# Fitting a minibinder to a helical face of Csm2

A protein surface that mixes greasy patches with lysines poses a chemical problem. Nonpolar side chains gain from being covered, while charged and polar groups give up water on burial and need something in return. The site considered here, on the bacterial type III-A CRISPR-associated protein Csm2, had that mixed character, and the binder was a helical miniprotein of 87 residues. All structures and outcomes come from computation, so each change in binding is a prediction that was not measured.

Target sequence: MSAKKENKQQGEKKCDRNKFYKEMRDLSLKPTDSAYPDFLLVQTEDFVKDWLNRMTKTQMRNVFELIKDCNSLQDVNMTKPKLIYTAGRLSGEAKNFLLALSKLVTNVENEEDMGALKKFIETVLAYHKYYALN

Starting binder sequence: SPTAGLSPEEAEAYLAEQRAIDALLVKDLKEQHKYYERLLARAEAAGDEELARKVRRKLEESKVVRAMLRAGEPVPEALMKSLLGSV

The binder's first helix lay across the site. At one end, its Glu17, Gln18 and Ile21 met the target around Gly88 and Lys95. In the middle, its Leu24, Leu25 and Asp28 faced the target's Lys80, Pro81, Ile84 and Tyr85, and farther along its Gln32 and Tyr35 reached the target's Met78 and Gln74. The binder's third helix contributed Met80 and Leu84. Each variant carried two substitutions in the binder and was compared with the best design so far.

## The two ends of the first helix

The first variant combined Q18F with Q32W and was strongly disfavored by the calculation. The binder's Gln18 had hydrogen-bonded to the target's Lys95 and the backbone of Gly88, while its Gln32 had rested on the target's Met78. Phenylalanine cannot supply those bonds, and tryptophan needs much more room. No reliable binding arrangement emerged, so these remain possible explanations.

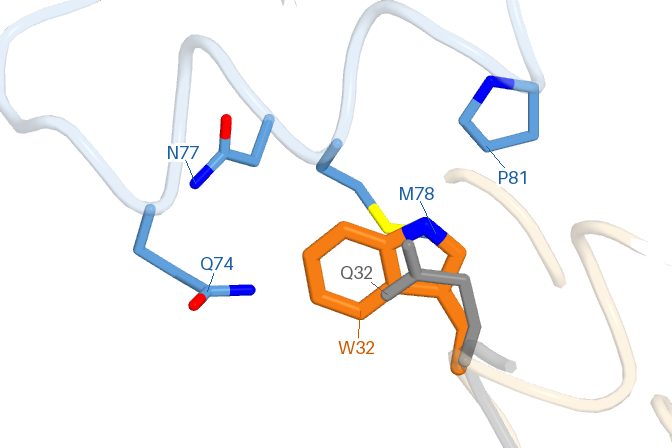
Q32W beside the target's Gln74, Asn77, Met78 and Pro81, with the old side chain gray, the new one orange and target residues blue. In every panel, a dashed line is a polar contact in that particular model; the text follows the consensus of the predictions, so the two can differ.

With E17K and S86D, the modelled interface improved. The binder's Glu17 had formed a salt bridge with the target's Lys95. Lys17 gave this up but still lay against Lys95, and it added a hydrogen bond to the target's Asn96. In a binder loop, Asp86 brushed the target's Lys82, where serine had made no steady contact. Either the new bond or the acid near a lysine may have helped. Both substitutions were carried forward.

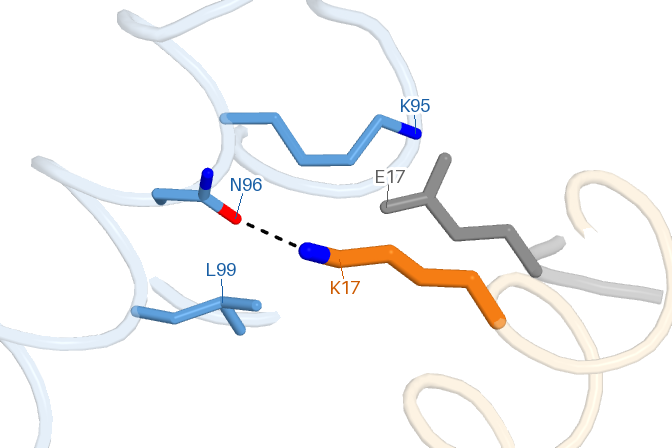
E17K with the target's Lys95, Asn96 and Leu99.

Pairing the reversal K17E with E60R gave a much poorer predicted binder. Glu17 recovered its salt bridge to the target's Lys95 but lost the bond to Asn96, and the binder's Leu24 came away from the target's Ile84. Position 60, on the binder's second helix, had no lasting target contact with either residue. The contacts hardly explained so large a drop, but restoring a salt bridge evidently did not guarantee a gain.

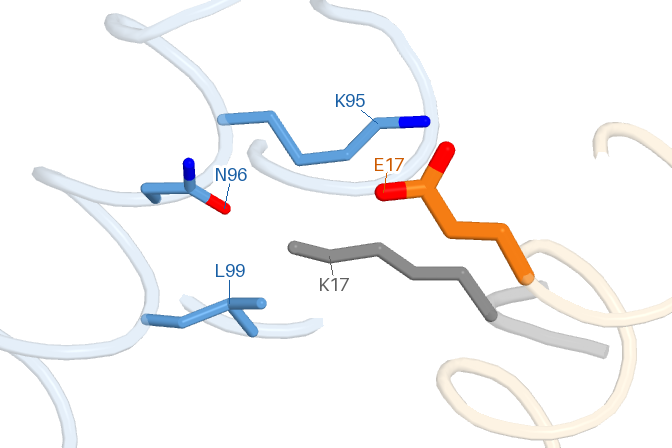
K17E with the target's Lys95, Asn96 and Leu99.

Q18R together with Q32F came out far behind in the prediction, without a dependable pose. In the best design so far, the binder's Gln32 hydrogen-bonded to the backbone of the target's Asn77 and touched Met78 and Pro81. Phenylalanine could not keep that bond, and Arg18 would have brought a longer, positive side chain to the target's Lys95. Either change could have disturbed the fit.

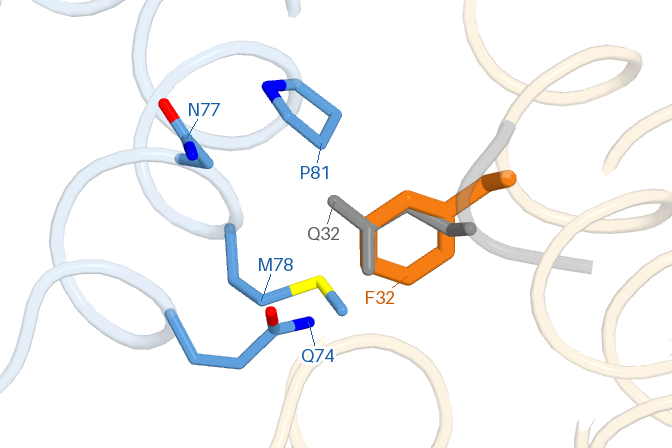
Q32F among the target's Gln74, Asn77, Met78 and Pro81.

## Around the target's Ile84 and Tyr85

The calculation heavily disfavored E77Q with M80Q, both in the binder's third helix. Its Met80 had lain against the target's Tyr85, which its Glu77 only grazed. Glutamine resembles methionine in length but ends in a polar amide, a plausibly poorer cover for an aromatic ring. The variant also lost a negative charge, and it could not be placed on the target with confidence.

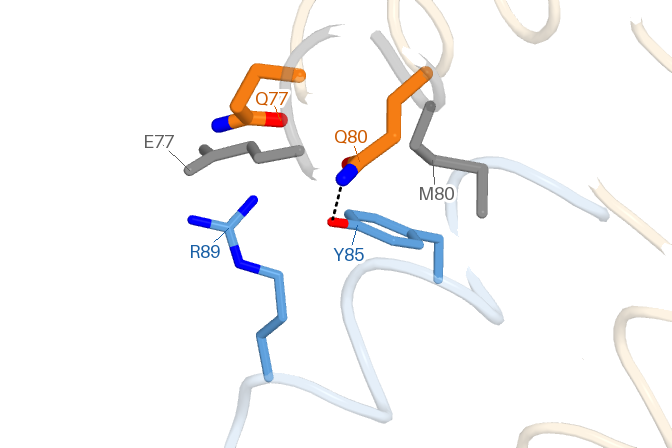
M80Q and E77Q near the target's Tyr85 and Arg89.

When I21N was combined with L25Y, the modelled interface deteriorated sharply. The binder's Ile21 had covered the target's Gly88, Lys95 and Leu99, and its Leu25 had nestled among Pro81, Ile84 and Tyr85. Asparagine made one side chain polar, and tyrosine made the other larger and stiffer. The lack of a credible pose suggested that this nonpolar center had been disrupted.

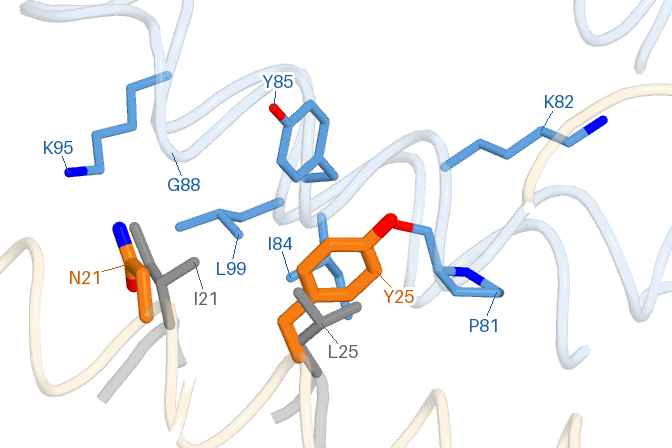
L25Y and I21N with the target's Pro81, Lys82, Ile84, Tyr85, Gly88, Lys95 and Leu99.

A variant bearing I21A and D28F was also a far poorer predicted binder, and its position on the target was uncertain. Alanine removed most of the side chain that had reached the target's Leu99. Phenylalanine replaced the binder's Asp28, which had touched the target's Lys80, Pro81 and Ile84 and formed a salt bridge with Lys80. A gap at one position or crowding at the other may have been responsible.

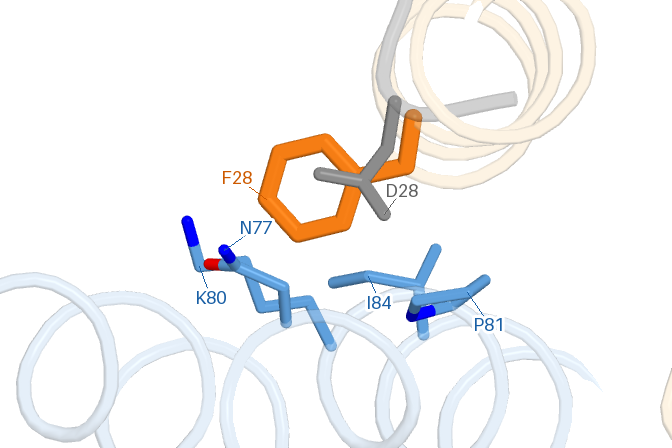
D28F facing the target's Asn77, Lys80, Pro81 and Ile84.

L24F with Q32H fell well behind in the prediction. Where the binder's Leu24 had touched only the target's Ile84, Phe24 also reached Lys80, Leu99 and Lys103. His32 preserved the hydrogen bond to the backbone of the target's Asn77, kept Met78 and Pro81, and added packing against Asn77. These contacts offered no clear reason for the loss: touching more of the target did not amount to a better modelled fit.

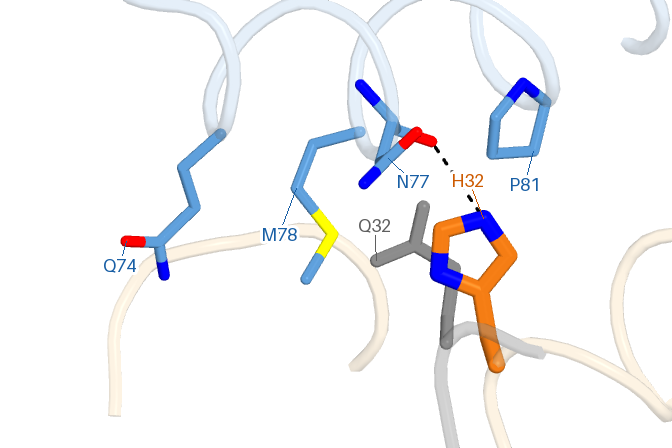
Q32H beside the target's Gln74, Asn77, Met78 and Pro81.

## The patch at the target's Met78 and Pro81

Introducing two tryptophans, Y36W and L84W, made the modelled interface much worse. The binder's Tyr36 had leaned on the target's Met78, whereas Trp36 found no stable partner. Trp84 met the same target residues as leucine had, Pro81, Lys82 and Tyr85, while the binder's Asp28 lost touch with the target's Ile84. The added bulk reached nothing new and may have shifted the helices.

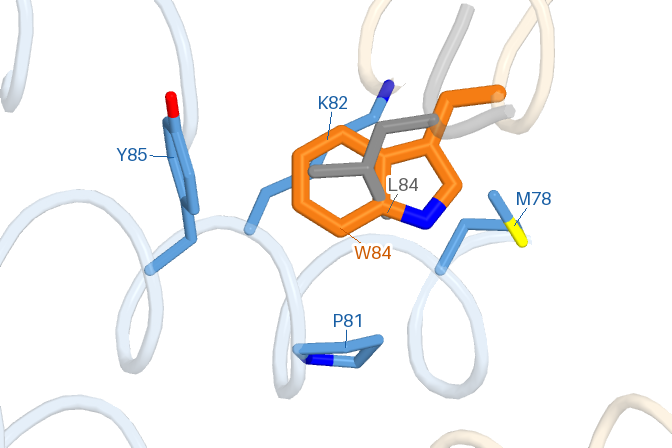
L84W with the target's Met78, Pro81, Lys82 and Tyr85.

K17R and Y36N left predicted binding essentially unchanged. Arg17 retained the hydrogen bond to the target's Asn96 but no longer lay along Lys95. Asn36 did not keep tyrosine's contact with the target's Met78, and the binder's Asp28 again parted from the target's Ile84. Those contacts appeared dispensable, unless opposing effects had cancelled. Neither substitution was kept.

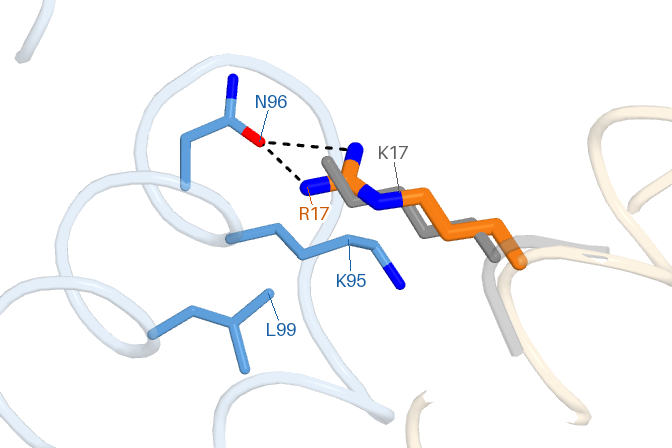
K17R near the target's Lys95, Asn96 and Leu99.

Next came L29N with L84W, a pair strongly disfavored by the calculation. Asn29 lost the light touch that the binder's Leu29 had on the target's Pro81, and Trp84 again found no additional partners. The binder's Asp28 stopped packing against the target's Lys80 and Ile84, and its Tyr35 stopped packing against Gln74. Its Asp86 also approached the target's like-charged Asp75. Such scattered changes suggested a displaced binder, with Trp84 a suspect because both variants containing it had fared badly.

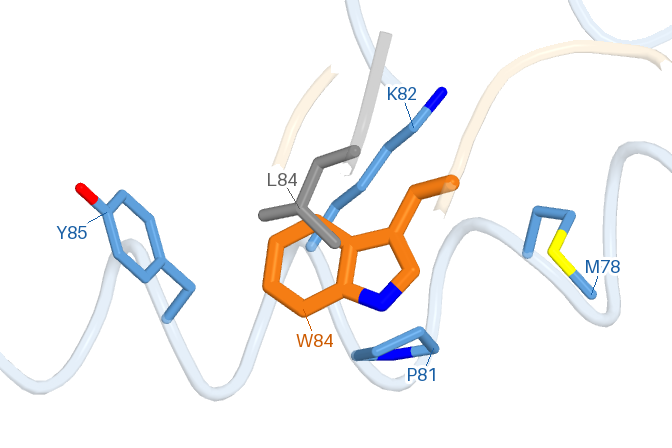
L84W against the target's Met78, Pro81, Lys82 and Tyr85.

Predicted binding dropped steeply with Q32Y and L84Q, and no trustworthy pose was found. Tyrosine put another ring where the binder's Gln32 had bonded to the backbone of the target's Asn77. Glutamine at binder position 84 offered a polar tip where leucine had covered the target's Pro81, Lys82 and Tyr85. Poor shape, the cost of burying an amide, or both could account for the result.

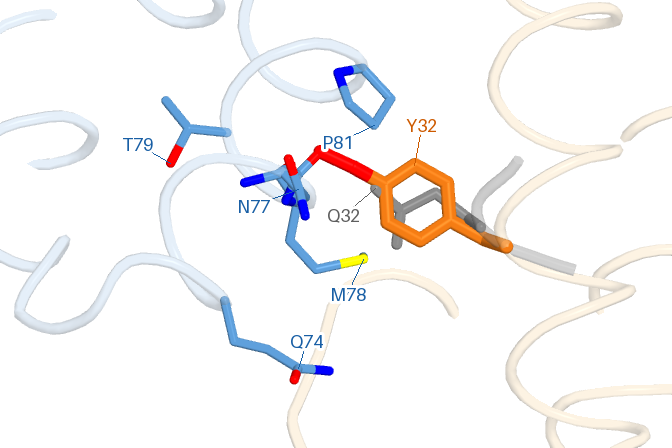
Q32Y with the target's Gln74, Asn77, Met78, Thr79 and Pro81.

The variant carrying D28A and Q32L came out far ahead in the prediction. Ala28 stayed against the target's Lys80 and Pro81, giving up the salt bridge and the contact with Ile84. Leu32 surrendered glutamine's backbone hydrogen bond and its touch on Pro81, and packed against the target's Asn77 and Met78. Nearby, the binder's Leu29 settled onto the target's Pro81 and its Tyr35 onto Asn77. Two nonpolar, helix-favoring residues may have seated this stretch better at a lower cost in shed water, although their effects could not be separated. This became the best design so far.

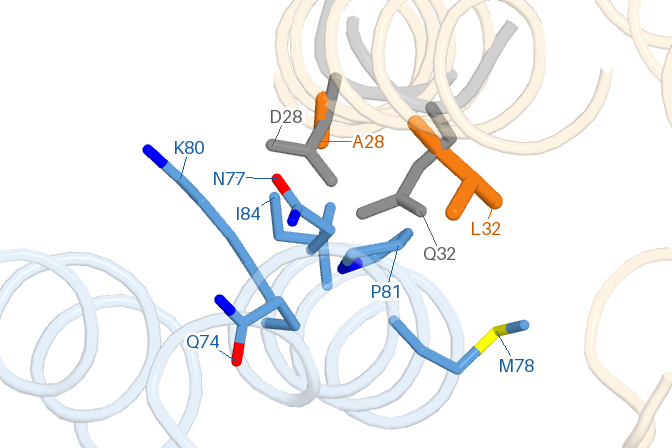
D28A and Q32L with the target's Gln74, Asn77, Met78, Lys80, Pro81 and Ile84.

Changing those positions again, with A28F and L32S, produced a much poorer predicted binder. Phe28 extended to the target's Ile84 and Thr106 as well as Lys80 and Pro81, and the binder's Glu31 gained a salt bridge to Lys80. Ser32 restored the hydrogen bond to the backbone of the target's Asn77 but lost the packing on Asn77 and Met78. The new interactions apparently could not offset the loss of leucine's cover, the bulk at position 28, or both.

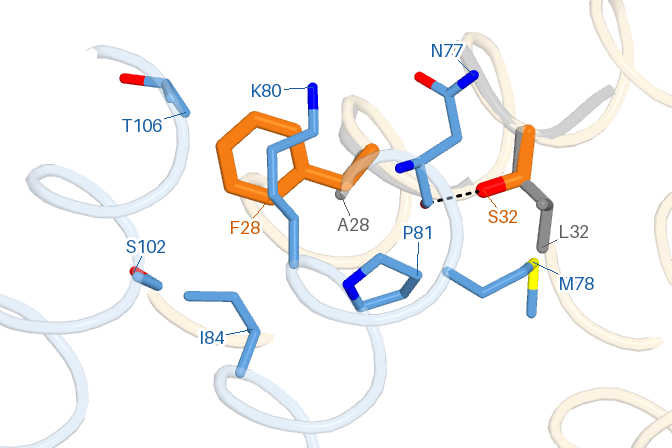
A28F and L32S with the target's Asn77, Met78, Lys80, Pro81, Ile84, Ser102 and Thr106.

## From the target's Gly88 to Pro81

The modelled interface deteriorated greatly with I21L and E77M. Leu21 kept the target's Lys95 and Leu99 but lost Gly88, while the binder's Met77 skimmed the target's Tyr85 just as glutamate had. The binder's Lys17 lost its contacts with the target's Lys95 and Asn96, and its Gln18 lost the bond to the backbone of Gly88. Leucine branches farther from the backbone than isoleucine, and that difference may have unseated its neighbors, though an effect of E77M could not be excluded.

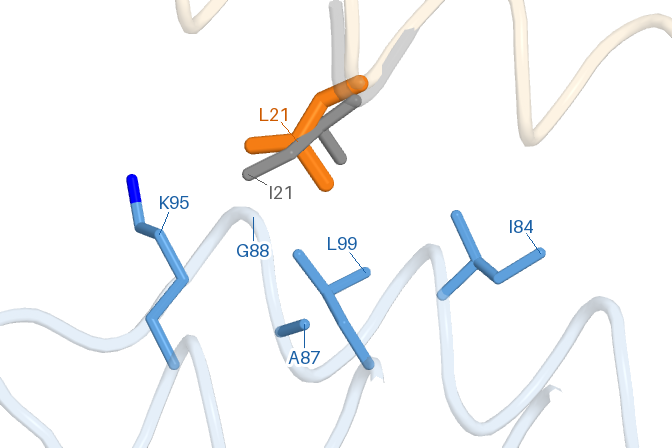
I21L among the target's Ile84, Ala87, Gly88, Lys95 and Leu99.

L25F combined with L29P was heavily disfavored by the calculation and yielded no convincing pose. The binder's Leu25 had fitted against the target's Pro81, Ile84 and Tyr85, with its Leu29 also on Pro81. Phenylalanine may have been too large for that space. Proline, which lacks a backbone amide hydrogen, probably distorted the helix as well.

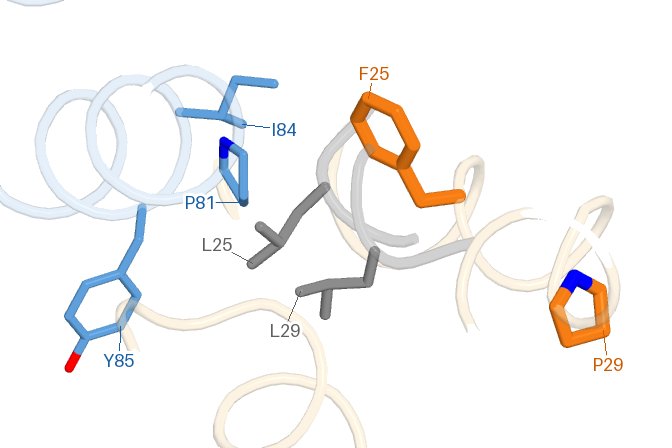
L25F and L29P, laid onto the earlier design's pose, with the target's Pro81, Ile84 and Tyr85.

## What the Csm2 surface asks of a binder

The best design overall carried E17K, D28A, Q32L and S86D. It was a far better predicted binder than the starting design, with a confidently modelled interface.

Final binder sequence: SPTAGLSPEEAEAYLAKQRAIDALLVKALKELHKYYERLLARAEAAGDEELARKVRRKLEESKVVRAMLRAGEPVPEALMKSLLGDV

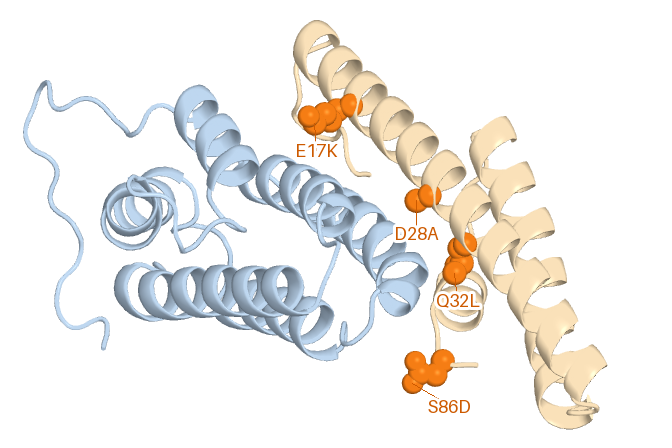
The whole final complex, with the target pale blue, the binder pale orange and side chains that differ from the start as orange spheres.

The predictions favored an aliphatic stripe along the binder's first helix: Ile21 over the target's Gly88 and Leu99, Leu24 and Leu25 around its Ile84, a small Ala28 and Leu29 at its Pro81, and Leu32 on its Asn77 and Met78. From the third helix, the binder's Met80 and Leu84 supplied nonpolar cover for the target's Tyr85, while its Tyr35 rested on the target's Gln74 and Asn77.

Hydrogen bonds were retained at one end, where the binder's Gln18 engaged the target's Gly88 and Lys95, and lysine or arginine at binder position 17 reached Asn96. Asp86 in the binder's loop accompanied a predicted gain, and position 36 seemed able to accept a smaller residue.

The calculations disfavored variants with new aromatic rings at binder positions 18, 24, 25, 28, 32 or 84, polar replacements at 21, 29, 80 or 84, any tested departure from Ile21, or proline within the first helix. Because substitutions came in pairs, these are patterns and not verdicts on single residues. Overall, the predictions favored compact, well-fitted nonpolar side chains across this site, even at the price of its original salt bridges.